# Substitutions in an antibody Fv against a MmcQ/YjbR family DNA-binding protein

Target, a MmcQ/YjbR family DNA-binding protein from Pseudomonadota: MITRSEIFDYAEKKFDAKPDYPFEKFPHYAVLRHSDDDRWFGLVMDVAKDKLGLDGEGTVEVIDIKCHPQKVDDLKSKPGFRPAYHMNKEHWLTVVLDGSVSKDELFALLDESYELTK

Starting Fv, numbered sequentially along each chain: VH: EVQLVQSGAEVKKPGASVKVSCKASGYTFTDYSLHWVRQAPGQGLEWIGGILPRNGYTKYRRKFQGRVTMTADTSTSTVYMELSSLRSEDTAVYYCTRIVLPYADYDFAYWGQGTLVTVSS VL: DVQVTQSPSSLSASVGDRVTITCRSSQSLEDYPLFSGISWYLHKPGKAPQLLIYGNSKRASGVPDRFSGSGSGTDFTLTISSLQPEDFATYYCLQNYGDTFTFGQGTKVEIK

All structures and outcomes here were computed predictions, and none was measured in an experiment.

## L:D31E

The first mutant lengthened L:D31 in CDR-L1 to glutamate (H: and L: mark the binder's heavy and light chains; target residues have no prefix). The aspartate's contacts were unknown, since the starting design could not be placed reliably on the target.

The modelled interface improved greatly, and this mutant became the running best. L:E31 formed a salt bridge with K66 and a backbone-to-backbone hydrogen bond with N88, and it both hydrogen-bonded to and lay against W92. The extra methylene probably let the carboxylate reach the strand residues K66 and W92 while the backbone stayed beside N88.

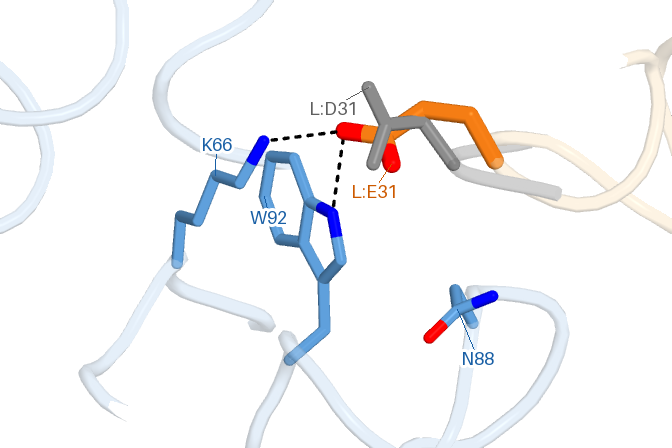
L:D31E with K66, N88 and W92, showing the old side chain in gray, the new one in orange and target residues in blue. The close-ups each come from a single predicted structure, whose polar contacts are dashed; the description keeps to bonds found in a majority of the models.

## H:S33A

In CDR-H1, H:S33 hydrogen-bonded to the target loop residue E24 through both backbone and side chain. Removing its hydroxyl was predicted to be beneficial, and the alanine was carried forward.

H:A33 kept the backbone bond. Nearby, H:Y32 settled against E24, while H:R54 gained a hydrogen bond to the F23 backbone and contact with P27. The smaller side chain may have let the heavy-chain loops fit better, outweighing the lost bond.

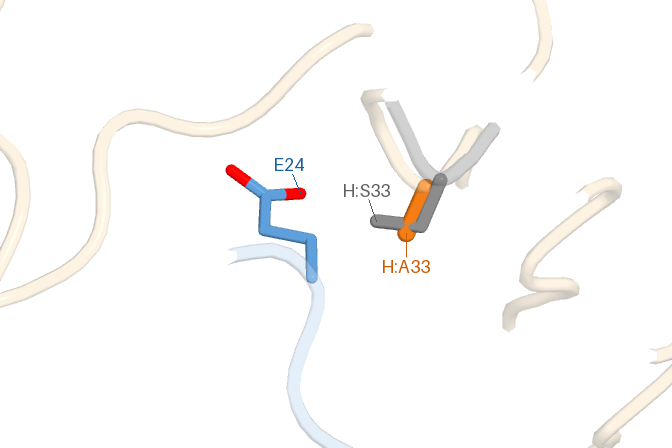
H:S33A beside target residue E24.

## L:E31D

This substitution restored aspartate at L:31, shortening the residue that engaged K66, N88 and W92. The mutant underperformed the running best by a wide margin in silico and was dropped.

It had no reliable placement on the target. Since the charge was unchanged, reach or geometry was the likely problem.

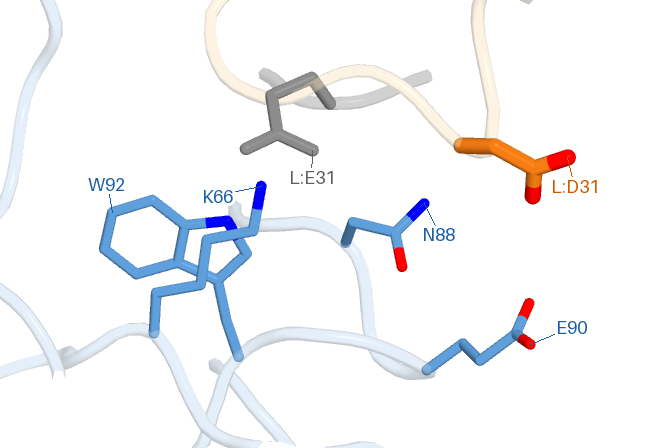
L:E31D laid onto the earlier design's pose, with K66, N88, E90 and W92.

## L:L34H

Histidine replaced L:L34, a CDR-L1 leucine resting against F26 and H86. The modelled interface deteriorated sharply, so leucine stayed.

L:H34 touched and hydrogen-bonded to H86 but no longer met F26. The Fv also shifted, losing the H:Y32 and H:A33 contacts with E24 and the bond from H:R54 to the F23 backbone. A new polar interaction apparently could not make up for hydrophobic packing against F26.

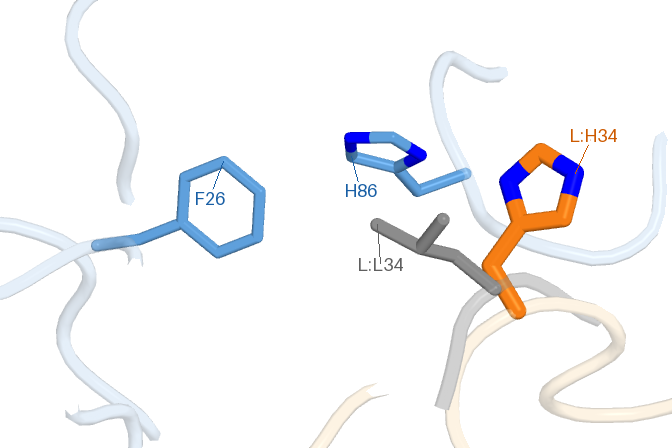
L:L34H with target residues F26 and H86.

## L:F35V

The neighboring L:F35, nestled among F23, F26, Y29, W40, L43, H86 and M87, was changed to valine. This was predicted to destabilize the complex severely and was not kept.

No dependable binding mode emerged. Valine is hydrophobic but short and branched, and it probably could not fill the largely aromatic pocket that the phenyl ring had occupied.

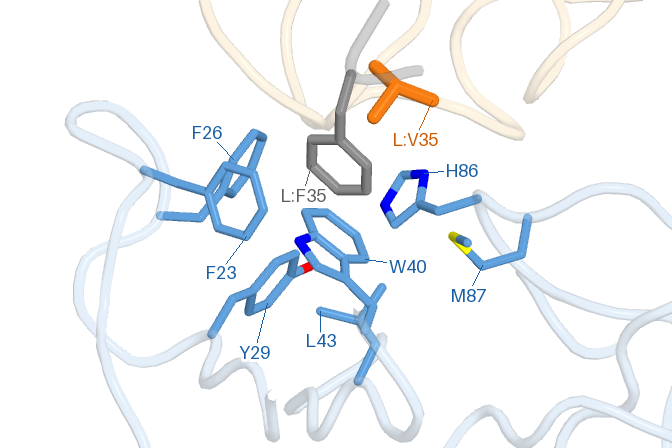
L:F35V among F23, F26, Y29, W40, L43, H86 and M87.

## L:G98T

L:G98 in CDR-L3 only grazed W40. With threonine there, the mutant was far inferior by the score, and the running best stood.

Its position on the target was too uncertain to assign contacts. A branched side chain may have crowded the site, or the loop may need backbone angles that glycine adopts most easily.

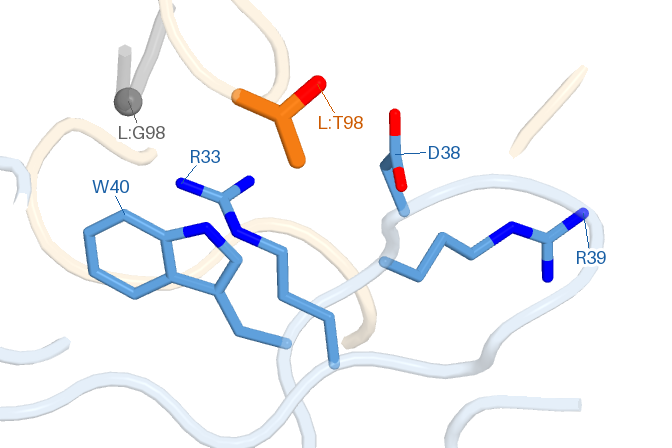
L:G98T near R33, D38, R39 and W40.

## L:E31Y

Tyrosine was tried in place of L:E31, the partner of K66, N88 and W92. The substitution was predicted to be strongly deleterious and was discarded.

The Fv could no longer be placed with confidence. Although tyrosine can pack against tryptophan, it is bulky and cannot form a salt bridge with lysine. Together with the aspartate result, this suggested that both charge and length mattered.

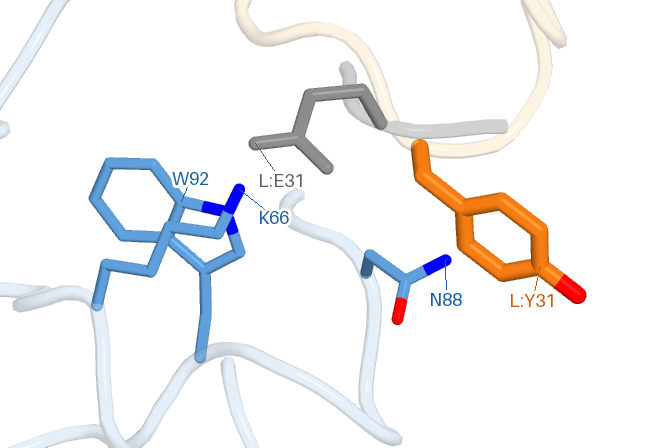
L:E31Y laid onto the earlier design's pose, with K66, N88 and W92.

## L:Y32L

Leucine replaced L:Y32 in CDR-L1, which lay against W40 and M87 and hydrogen-bonded to the W40 backbone. In silico the mutant underperformed badly, and tyrosine was retained.

There was no trustworthy pose to inspect. Leucine has neither the hydroxyl nor the flat ring, and either loss could have contributed.

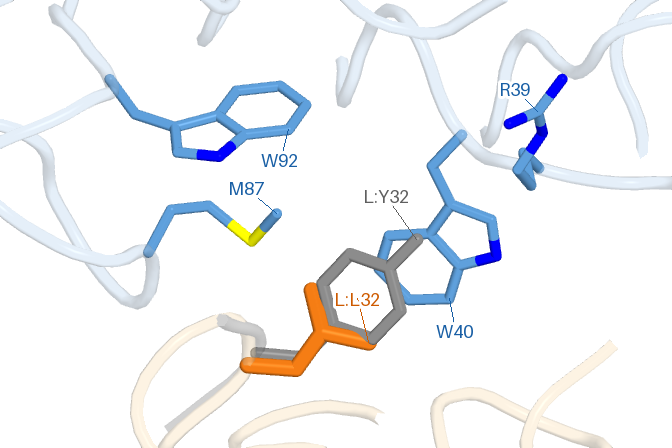
L:Y32L with R39, W40, M87 and W92.

## H:Y57L

In CDR-H2, H:Y57 contacted D20 and P22 and hydrogen-bonded to R33. Changing it to leucine was predicted to destabilize the complex greatly, leaving the running best unchanged.

H:L57 packed against Y21 and P22, and the framework residue H:R62 picked up contact with D37. These gains apparently did not compensate for losing D20 and the bond to R33, which a leucine side chain cannot make.

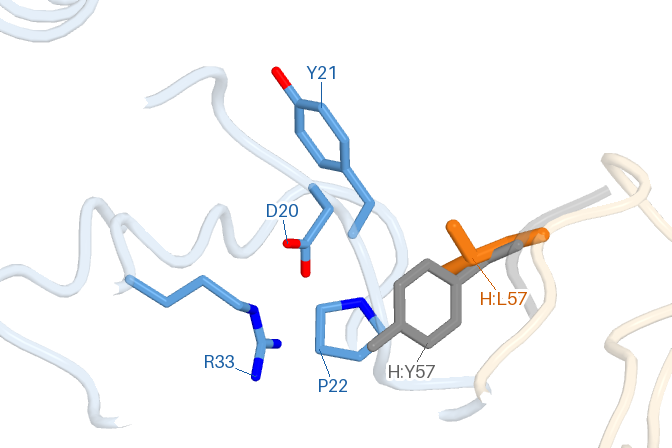
H:Y57L with D20, Y21, P22 and R33.

## L:G98Q

Glutamine was placed at L:G98, where glycine had only brushed W40. The modelled interface deteriorated markedly, and glycine stayed.

L:Q98 made fuller contact with W40, but L:Y32 lost its bond to the W40 backbone, L:D99 came away from P22, and H:R54 no longer packed against E24. As with threonine, the added side chain probably disturbed the fit of the surrounding loops.

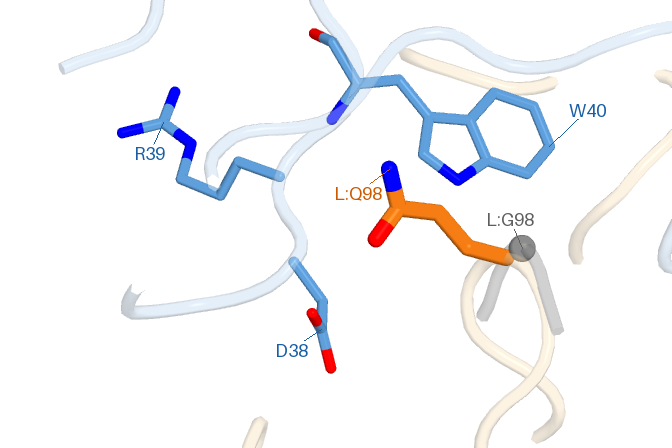
L:G98Q near D38, R39 and W40.

## H:L101P

H:L101 in CDR-H3, which leaned on E24, became proline. The substitution was predicted to stabilize the complex and joined the running best.

H:P101 still touched E24. H:Y103 gained packing against E24, a hydrogen bond to the E24 backbone, and a bond from its own backbone to K25. Meanwhile, H:Y32 lost its E24 contact and H:D105 its salt bridge with K25. Proline restricts the backbone and may have held CDR-H3 in a shape that presented H:Y103 better.

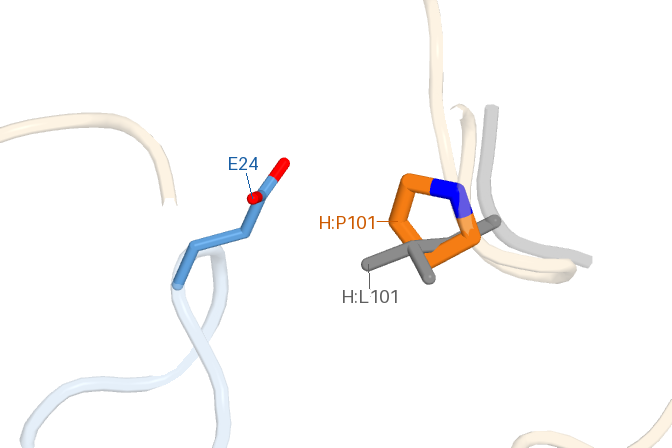
H:L101P beside target residue E24.

## H:D31E

This mutant lengthened H:D31 in CDR-H1, which made only glancing contact with E24. The change was predicted to be neutral and was not adopted.

The glutamate was just as marginally involved with E24. At the edge of the interface, the extra reach seemingly found no partner.

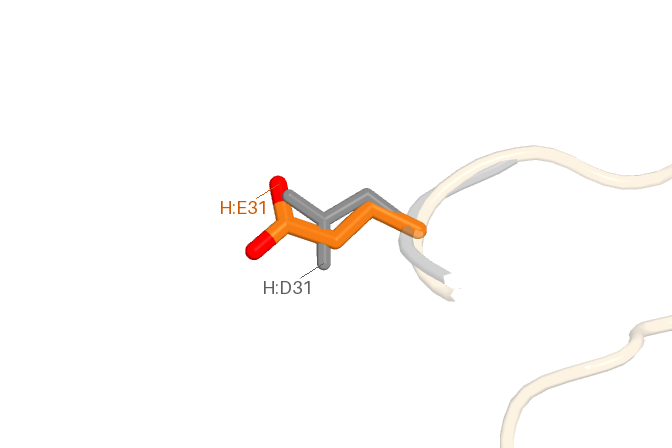
H:D31E, with no target residue close enough to be drawn.

## L:Y32I

Isoleucine replaced L:Y32, the tyrosine that touched W40 and M87 and bonded to the W40 backbone. By the score, the mutant was far inferior to the running best and was set aside.

L:I32 kept contact with both residues but lacked the hydrogen bond. H:Y103 also lost its backbone bond to K25, and L:P33 its contact with N88. Taken with the leucine result, this suggested that aliphatic packing alone was insufficient here.

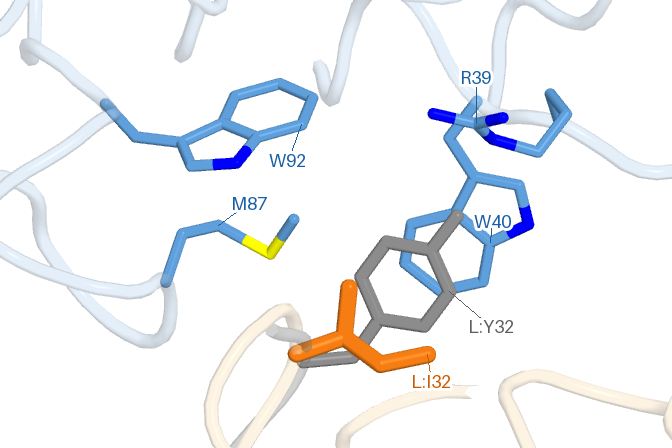
L:Y32I with R39, W40, M87 and W92.

## L:P33G

L:P33 in CDR-L1 sat against M87 and N88. Its glycine mutant performed about the same in silico, so proline remained.

L:G33 only skimmed H86, M87 and N88. L:L34 gained a backbone-to-backbone hydrogen bond with H86, while H:Y103 lost its backbone bond to K25. The gains and losses may have roughly cancelled.

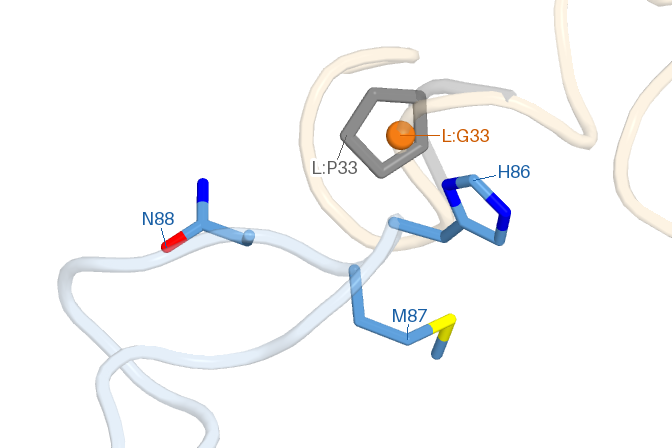
L:P33G with H86, M87 and N88.

## L:E31D in the H:L101P background

Aspartate again replaced L:E31, which still engaged K66, N88 and W92, now with H:P101 present. The substitution was predicted to be highly deleterious, and glutamate was kept.

This time the contacts could be read: L:D31 formed salt bridges with R39 and K66 but lost the interactions with N88 and W92. Charge pairing alone thus seemed inadequate, and glutamate's advantage probably lay in engaging K66, N88 and W92 together.

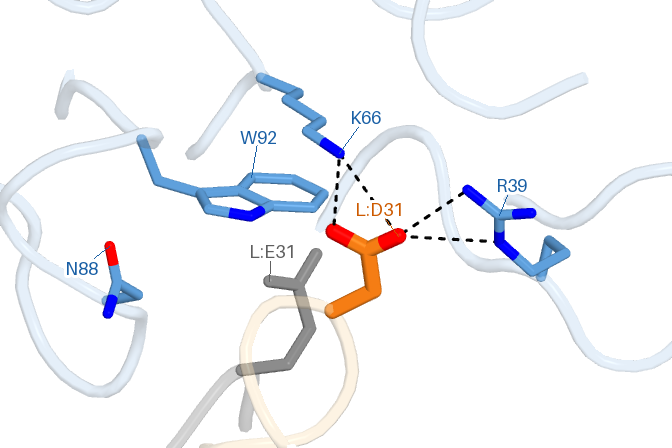
L:E31D with R39, K66, N88 and W92.

## L:D31E + H:S33A + H:L101P

The best design overall carried these three substitutions. It far outperformed the starting Fv in silico, and its interface was predicted with confidence.

Final sequence: VH: EVQLVQSGAEVKKPGASVKVSCKASGYTFTDYALHWVRQAPGQGLEWIGGILPRNGYTKYRRKFQGRVTMTADTSTSTVYMELSSLRSEDTAVYYCTRIVPPYADYDFAYWGQGTLVTVSS VL: DVQVTQSPSSLSASVGDRVTITCRSSQSLEEYPLFSGISWYLHKPGKAPQLLIYGNSKRASGVPDRFSGSGSGTDFTLTISSLQPEDFATYYCLQNYGDTFTFGQGTKVEIK

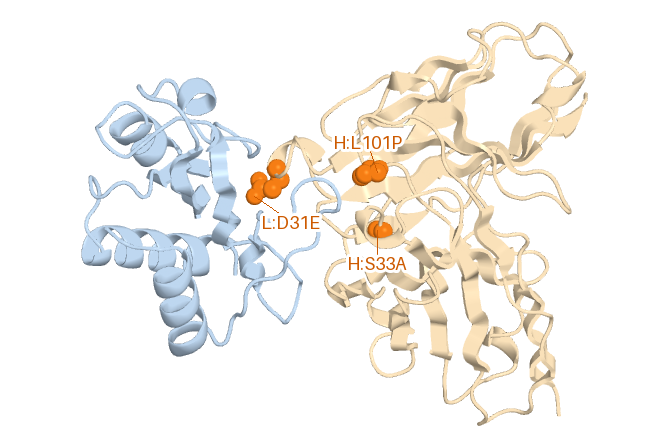
The whole final complex, with the target in pale blue, the binder in pale orange and the side chains of L:D31E + H:S33A + H:L101P as orange spheres.

## What this target wants from a binder

The predictions favored an interface anchored by CDR-L1. That meant glutamate at L:31 for K66, N88 and W92, tyrosine at L:32 for packing and a bond to the W40 backbone, hydrophobic leucine at L:34 against F26 and H86, and phenylalanine at L:35 in the aromatic pocket.

In the heavy chain, they favored a close fit to the target loop around E24, with a small alanine at H:33 and proline at H:101, alongside the contacts of H:R54 and H:Y103. Tyrosine was preferred at H:57, where it combined packing with a hydrogen bond to R33.

The predictions argued against aspartate or tyrosine at L:31, histidine at L:34, aliphatic replacements for the rings at L:32, L:35 and H:57, and added bulk at L:G98. H:31 and L:33 each tolerated the one substitution tried. A new local contact was a poor guide by itself, since several mutants gained one while losing others and were predicted to be much worse.